# Tuning a minibinder against the acetolactate synthase small subunit

The target was the small, regulatory subunit of acetolactate synthase, an enzyme of branched-chain amino acid biosynthesis.

Target sequence: MARHTLSVLVEDVPGVLTRVASLFARRAFNINSLAVGPTEVAGMSRITVVVEAEEELLEQVTKQLNKLINVIKIVELTTEQSVQRDHILIKVRADAATRLQVTQAADLFRASVVDVATDSLIIEATGTPEKLSALLSVLEPFGVREIVQSGTLAIGRGAKSMSDRALRSA

The site comprised the loop from Asp12 to Gly15, the helix that follows, the strand around Leu34 and Val36, and the stretch from Ile147 to Gly151. The 70-residue binder laid its first helix against the target's loop and helix, and paired its first strand with the target's strand.

Starting binder: DEREEILELLGEAEELLHEKGSPYISLFLNNVPYSVTFQAYGKGIYIARTAESLEELRRALEESVEYLRQ

Predicted structure:
């Protein structure tokens, strides 16, 4: 069983997420993350799904996804051929004695302080799961009070895009 | 199971968000805390919830859907 990232280009209509997600839910997939949002083309959205599955099962679901009327294109994105990023907000305990140290630790990861309170900071970062895990490890000794991490966004490297009409014509 | 219920609630939220604008939805299930975020593009709607279990996430999603119906 391996991790796969699928990018699914869809028409932005009510119910499309339900139809796409139900195909994964009815099978032995472990969904690690899911993200849906508009694209550069009005009326088109992208669903990015990270799943753990056997290759044969993933091929079957991909065929079924391609049959859905609102699905325009599906691409599996590999780590080598894509840029993949998570986003995280971390609330960290920080008082007058530790605030500078927390800020310095965040700076080493090029993360940003986005909120300052009497006894806490909120740190914002974008990166791979490995980078974000490392950031959390460095912040843990100060006291991590709250975490929110996004589903993965992913996009293929290079000049071609999923909406490229040259890829759709024979 | 709980994952199926979570995905069904996400679909319901997506339909409700479409009434307001183009949806942004983010779900993180790789490890606890689990999280879900909903936005309607350009409409100032932002809902973010976290959970330490799938049952807690399901309840948070039910609350979020009810809020969106208003």
């Amino acid at each position: 069983m391996a991790r796969h990232t699928l990018s699914v280009l869809v028409e932005d209509v009510p119910g499309v997420l339900t139809r796409v997600a139900s195909l994964f839910a009815r099978r032995a997939f472990n969904i690690n993350s899911l993200a849906v949002g508009p694209t550069e083309v009005a009326g088109m959205s992208r669903i990015t799904v990270v799943v753990e599955a056997e290759e044969e099962l993933l091929e079957q679901v991909t065929k079924q996804l391609n049959k859905l009327i609102n699905v325009i294109k599906i691409v599996e994105l590999t780590t080598e051929q894509s840029v993949q990023r998570d986003h995280i907000l971390i609330k960290v305990r920080a008082d007058a004695a530790t605030r500078l140290q927390v800020t310095q630790a965040a700076d080493l990861f090029r993360a940003s302080v986005v909120d300052v309170a009497t006894d806490s900071l909120i740190i914002e970062a974008t990166g791979t799961p490995e980078k974000l895990s490392a950031l959390l490890s460095v912040l843990e000794p100060f006291g991590v009070r709250e975490i929110v991490q996004s589903g993965t966004l992913a996009i293929g490297r290079g000049a071609k895009s999923m909406s490229d009409r040259a890829l759709r014509s024979a | 199971d709980e994952r199926e219920e979570i995905l069904e609630l996400l679909g319901e939220a997506e339909e409700l968000l479409h009434e307001k604008g183009s949806p942004y939805i983010s779900l993180f299930l790789n490890n606890v805390p689990y999280s879900v975020t909903f936005q309607a593009y350009g409409k100032g709607i932002y809902i973010a919830r976290t959970a330490e279990s799938l049952e807690e996430l399901r309840r948070a999603l039910e609350e979020s859907v009810e809020y969106l119906r208003q």

None of these binders was made or assayed, and every structure and effect on binding is a computed prediction. Each round was compared with the baseline, the best design up to that point.

## Round 1: glutamate 14 to arginine, leucine 29 to isoleucine

Glu14, in the binder's first helix, touched target Pro14 and Leu17 and hydrogen-bonded to the Gly15 backbone. Leu29, in a loop, made a backbone bond with target Asn32. The predicted effect was negative. Arginine formed a salt bridge with target Asp12 and isoleucine reached target Ile31, but binder His18 lost its hold on Asp12. Arginine may have displaced an existing partner.

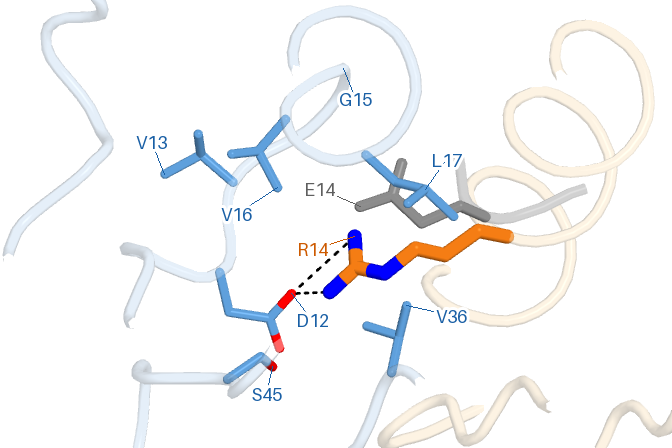
Glutamate 14 to arginine near target Asp12, Gly15 and Leu17, with the old side chain gray, the new one orange and target residues blue. Each close-up shows one of several predicted models, with close polar atoms joined by dashes; only those that persist from model to model count as bonds in the text.

## Round 2: leucine 10 to methionine, leucine 27 to lysine

The binder's helical Leu10 grazed target Leu17, while Leu27, in the first strand, met target Leu34 through both backbone and side chain. The predicted effect was strongly negative. The variant could not be placed reliably. A charge in a hydrophobic contact is a plausible cause, although methionine may have contributed.

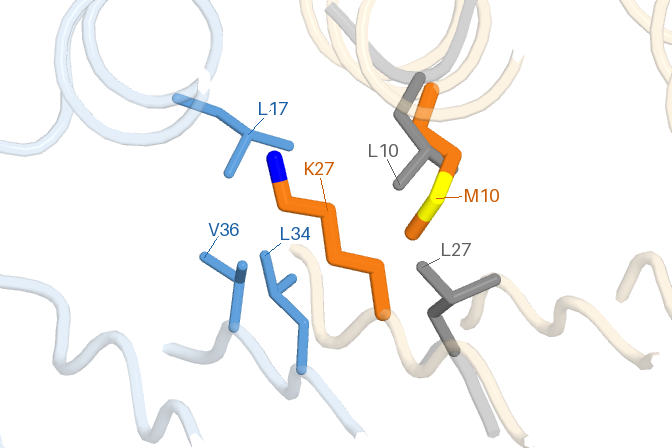
Leucine 27 to lysine and leucine 10 to methionine, overlaid on the earlier pose, with target Leu17, Leu34 and Val36.

## Round 3: leucine 27 to phenylalanine

This substitution addressed the contact with target Leu34 alone. It had a large negative predicted effect. Phenylalanine retained that contact and the backbone pairing, but binder Arg3 lost its bond to the target's Ile31 backbone. The ring may have been too bulky to let the binder settle.

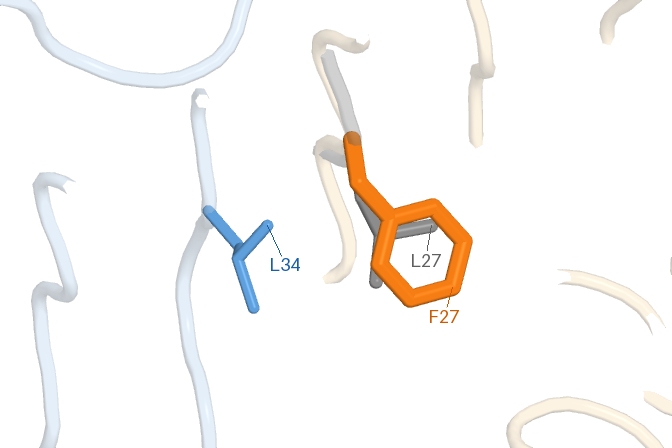
Leucine 27 to phenylalanine beside target Leu34.

## Round 4: glutamate 15 to asparagine, phenylalanine 28 to threonine

On the binder's helix, Glu15 rested against target Pro14 and Gly15. Phe28, in the first strand, covered target Gln149 and Ser150. Together the substitutions had a sharply negative predicted effect. Asparagine bonded to the Gly15 backbone, while binder Glu14 switched to that of Leu17. Threonine kept the ring's neighbors but presumably covered them less fully; either change could be responsible.

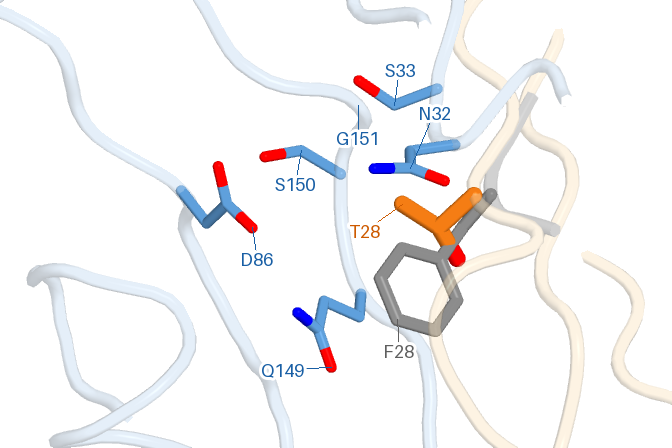
Phenylalanine 28 to threonine near target Gln149 and Ser150.

## Round 5: serine 26 to leucine

Ser26, in the binder's first strand, hydrogen-bonded to the backbone of target Gly151. Replacing it had a negative predicted effect. Leucine touched target Ala35 instead, apparently poor compensation for the lost hydroxyl.

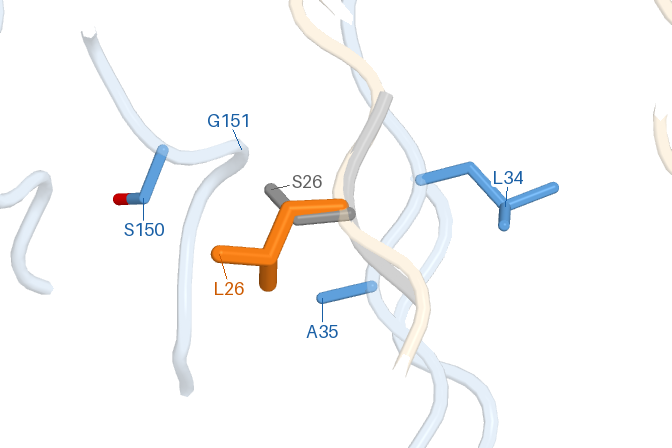
Serine 26 to leucine near target Ala35 and Gly151.

## Round 6: tyrosine 24 to valine

Tyr24, in the same binder strand, brushed target Val36 and Gly37. The predicted effect was positive, and Val24 entered the baseline. Valine only skimmed target Val36 and Pro38, so contacts do not explain the gain. Its branched side chain may have suited the strand conformation.

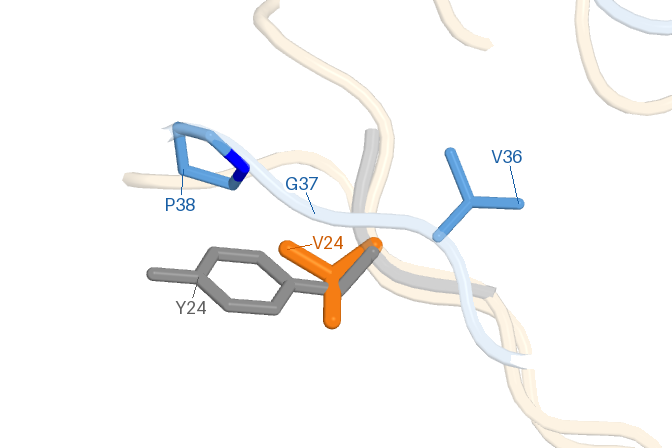
Tyrosine 24 to valine beside target Val36, Gly37 and Pro38.

## Round 7: asparagine 30 to glycine, asparagine 31 to arginine

In the loop after that strand, binder Asn30 bonded to target Arg3, lay against target Asn32 and paired with its backbone. Binder Asn31 had no lasting partner. The pair had a positive predicted effect, and both were carried forward. Glycine kept only the backbone bond, while arginine hydrogen-bonded to target Gln149. An easier turn, the longer reach, or both may have helped.

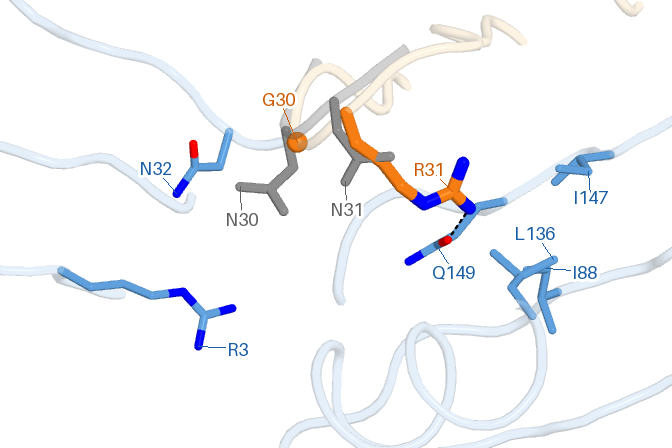
Asparagine 30 to glycine and asparagine 31 to arginine near target Arg3, Asn32 and Gln149.

## Round 8: histidine 18 to phenylalanine

The binder's helical His18 nestled against target Asp12, Val13 and Pro14, hydrogen-bonding to Asp12 and the Val13 backbone. Here the predicted effect was negative. Phenylalanine touched the same residues without those bonds, suggesting that histidine's ring nitrogens mattered as well as its shape.

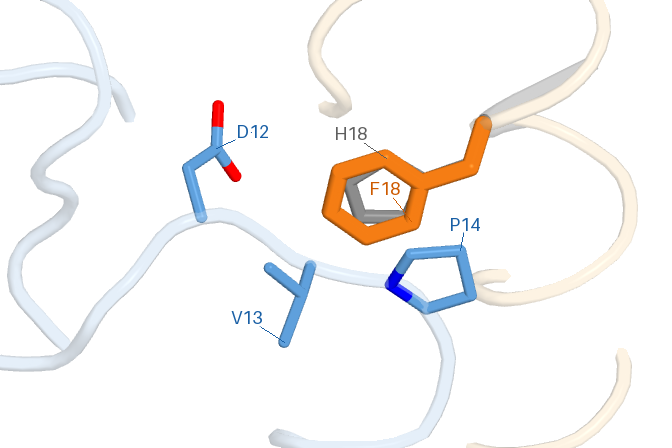
Histidine 18 to phenylalanine against target Asp12, Val13 and Pro14.

## Round 9: glycine 11 to asparagine, serine 22 to tyrosine

The backbone of binder Gly11, in the first helix, bonded to target Thr18, and Ser22, in the following loop, bonded to target Asp12. A large negative effect was predicted. Asparagine bonded to Thr18, but tyrosine merely leaned on Asp12. Binder Glu14 came close to that like-charged aspartate, and His18 lost its bond to target Val13. The added bulk probably disturbed this polar network.

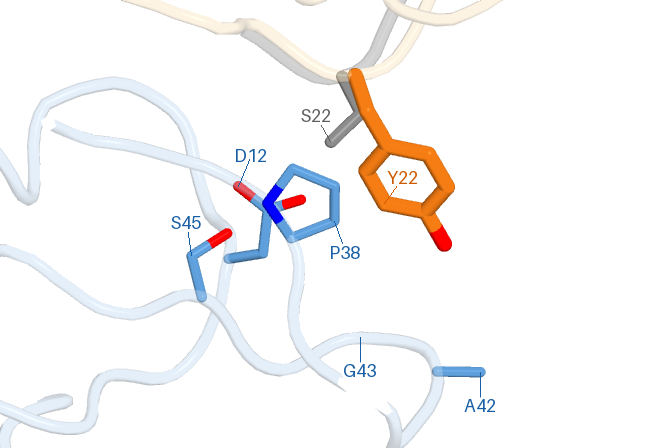
Serine 22 to tyrosine near target Asp12 and Pro38.

## Round 10: valine 24 to asparagine, arginine 31 to aspartate

Binder Val24 lay lightly along target Val36 to Pro38, and Arg31 bonded to target Gln149. The predicted effect of changing both was negative. Asparagine kept the faint contacts, but aspartate found no steady partner. The lost bond or asparagine's lower preference for strands could account for this.

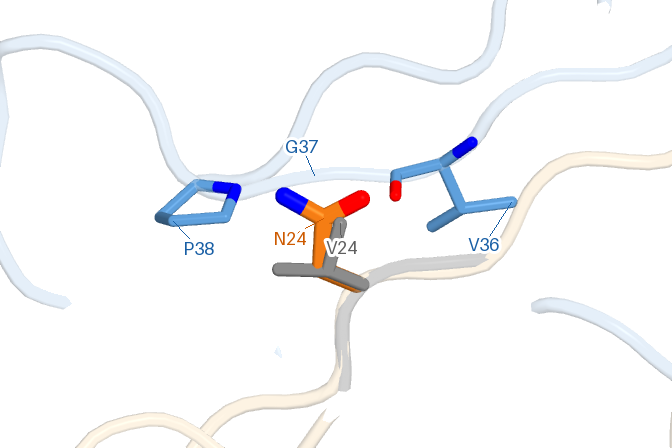
Valine 24 to asparagine beside target Val36, Gly37 and Pro38.

## Round 11: glycine 11 to threonine, histidine 18 to valine

In the binder's helix, Gly11 bonded to target Thr18 and His18 engaged the Asp12 loop. The predicted effect proved strongly negative. Threonine touched target Leu17 and Thr18 without glycine's bond, and valine reached only Pro14. Lost hydrogen bonds likely contributed, and both replacements are relatively poor helix formers.

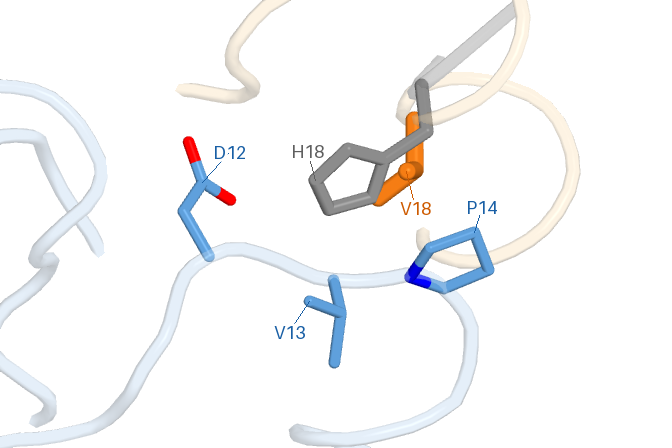
Histidine 18 to valine near target Asp12, Val13 and Pro14.

## Round 12: threonine 37 to isoleucine

Thr37, in the binder's second strand, had no persistent contact with the target. The predicted effect was neutral, and threonine stayed. Isoleucine just reached target Val148, perhaps too lightly to matter.

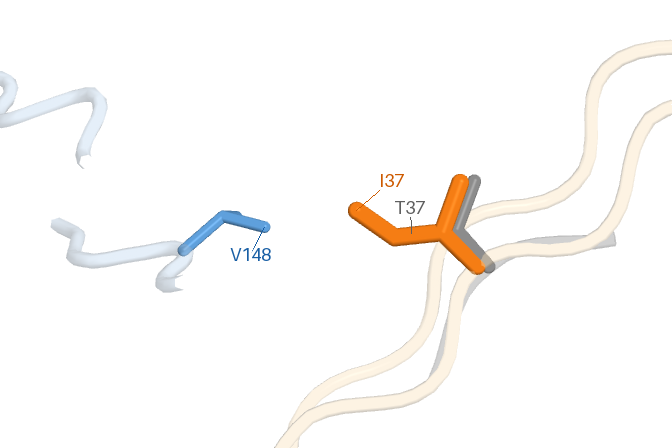
Threonine 37 to isoleucine near target Val148.

## Round 13: glutamate 14 to glutamine

Binder Glu14 bonded to the target's Gly15 backbone and touched Leu17. The predicted effect was negligible, leaving the baseline unchanged. Glutamine kept both interactions and added a bond to the target's Val13 backbone, while binder His18 traded that backbone for Asp12's. The negative charge appeared dispensable.

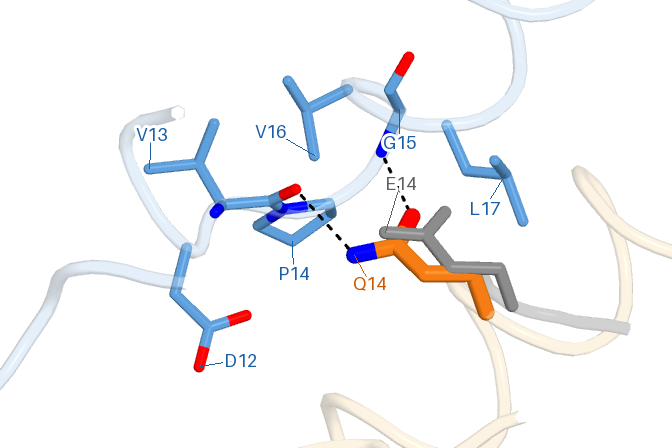
Glutamate 14 to glutamine near target Val13, Gly15 and Leu17.

## Round 14: glutamate 12 to phenylalanine, phenylalanine 28 to methionine

The binder's helical Glu12 grazed target Thr18, and Phe28 covered target Gln149 and Ser150. This combination had a negative predicted effect. Phe12 remained peripheral. Methionine kept the ring's contacts and added target Ser33, but binder Arg31 lost its bond to Gln149. The ring at 28 may have helped organize this corner, though neither substitution was isolated.

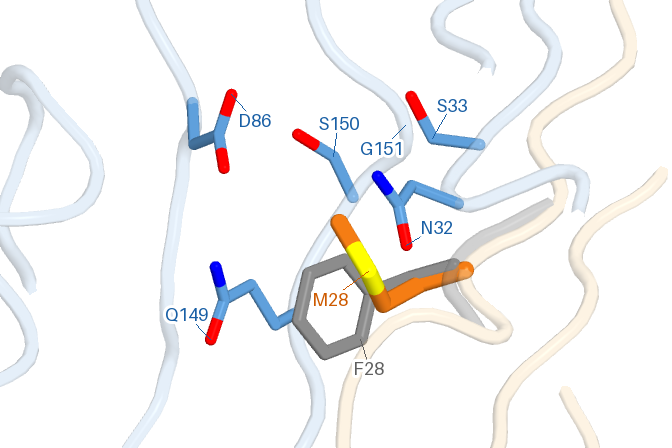
Phenylalanine 28 to methionine near target Ser33, Gln149 and Ser150.

## Round 15: arginine 3 to glutamine, alanine 48 to threonine

Arg3, early in the binder's helix, bonded to target Asn30 and the Ile31 backbone. Ala48, in the third strand, made no steady contact. The predicted effect was positive, and both substitutions joined the baseline. Glutamine bonded to the backbones of target Phe29 and Ile31 and lay against Ile31, while threonine reached target Val148. A closer fit at either place could explain the gain.

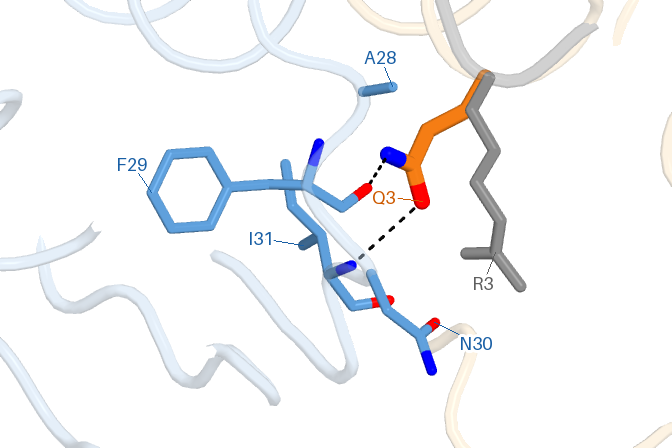
Arginine 3 to glutamine near target Phe29, Asn30 and Ile31.

## Round 16: histidine 18 to phenylalanine, threonine 37 to isoleucine

Binder His18 still bonded to target Asp12 and Val13, and Thr37 still lacked a partner. On this baseline the predicted effect was negative. Phenylalanine made neither bond, binder Ser22 lost its bond to Asp12, and isoleucine brushed target Val148. Their earlier separate results point to phenylalanine as the likely cause.

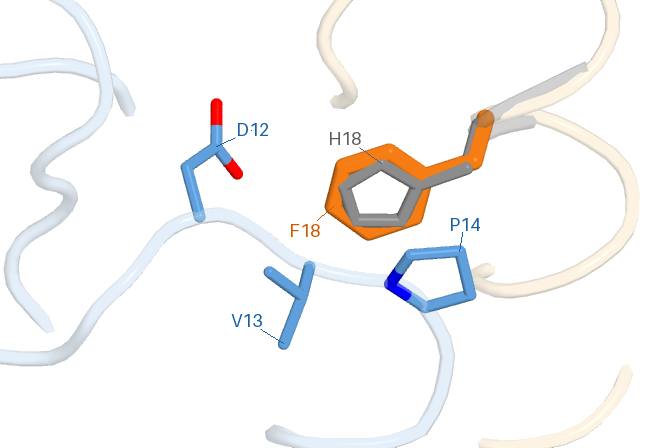
Histidine 18 to phenylalanine beside target Asp12, Val13 and Pro14.

## Round 17: leucine 10 to valine, glutamate 14 to histidine

Binder Leu10 skimmed target Leu17 and Leu34, while Glu14 touched Leu17 and bonded to Gly15. The predicted effect was roughly neutral, and neither was adopted. Both replacements kept contact with Leu17, which may have sufficed despite losing the Gly15 bond. Binder Ser22 released target Asp12, and Gln3 switched from target Phe29 to Asn30.

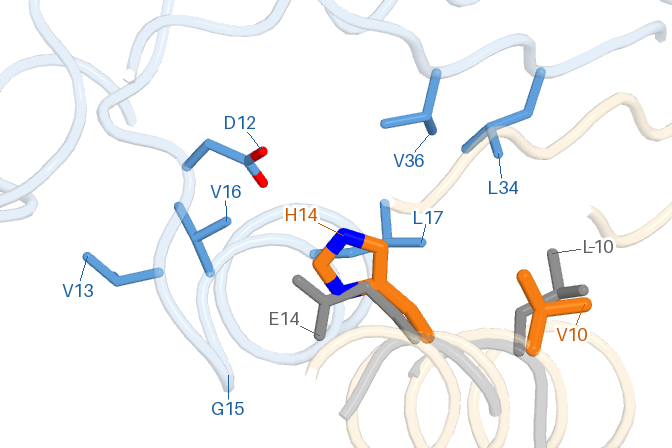
Glutamate 14 to histidine and leucine 10 to valine near target Gly15, Leu17 and Leu34.

## Round 18: phenylalanine 28 to tyrosine

The binder's Phe28 lay over target Gln149 and Ser150. Adding a hydroxyl had no appreciable predicted effect, so phenylalanine remained. Tyrosine made the same contacts, suggesting that either ring served.

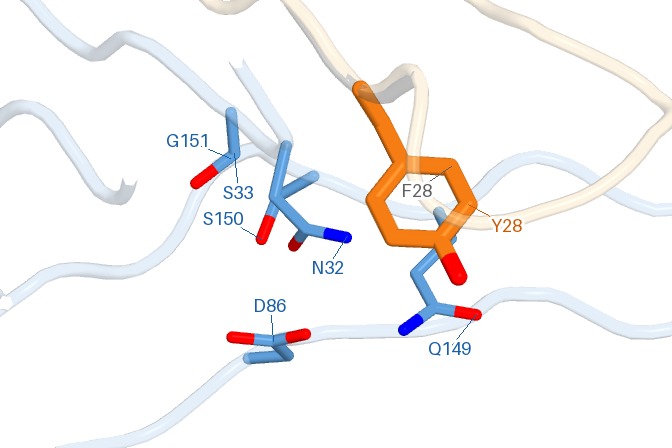
Phenylalanine 28 to tyrosine near target Gln149 and Ser150.

## Round 19: glutamate 14 to histidine

Binder Glu14, which engaged target Gly15 and Leu17, was changed alone. The predicted effect was neutral, and the baseline stood. Histidine kept the Leu17 contact and bonded to target Asp12 instead of Gly15, while binder Ser22 lost its Asp12 bond. The exchanges seemingly balanced out.

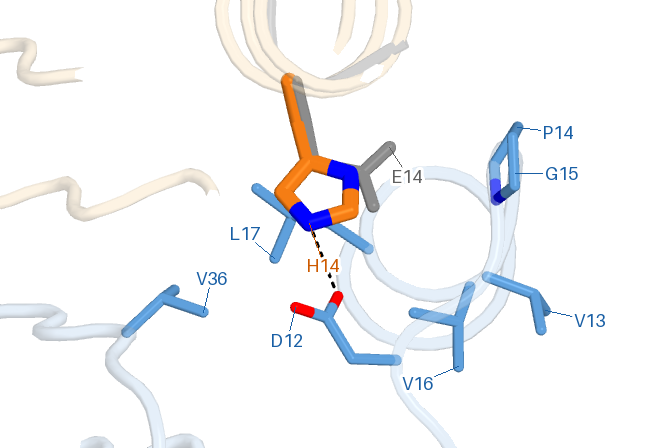
Glutamate 14 to histidine near target Asp12, Gly15 and Leu17.

## The resulting design

The best design emerged in round 15 and carried Gln3, Val24, Gly30, Arg31 and Thr48. Its predicted effect relative to the start was strongly positive, and its interface was modelled with confidence.

Final binder: DEQEEILELLGEAEELLHEKGSPVISLFLGRVPYSVTFQAYGKGIYITRTAESLEELRRALEESVEYLRQ

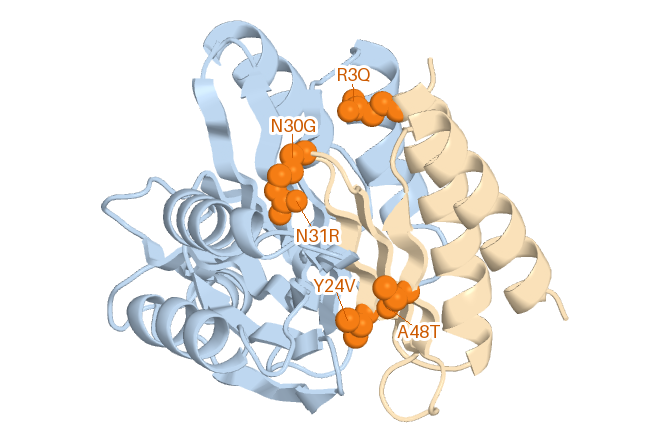
The final complex, with the target pale blue, the binder pale orange and side chains that differ from the start as orange spheres.

## What the target wants

The predictions favored a binder strand paired with target Asn32, Leu34 and Val36. Along it, they favored isoleucine at 25 left against Val36, serine at 26 for the Gly151 backbone, and leucine at 27 against Leu34. Valine suited position 24, and an aromatic ring at 28 suited Gln149 and Ser150. Gly30 with Arg31, and Gln3 with Thr48, were favored as pairs, extending the interface to target Gln149, Phe29 and Val148.

In the binder's helix, Leu7 supplied hydrophobic contact with target Ala21, Ala25 and Ile31, though it was never varied. The target's Asp12 loop favored histidine at 18, whereas position 14 accepted glutamate, glutamine or histidine.

The predictions argued against nonpolar replacements at 18 or 26 and a bulky ring at 27. Lysine at 27, arginine at 14, nonaromatic residues at 28 and larger side chains at 11 or 22 also warrant caution, though each was tried only alongside another substitution.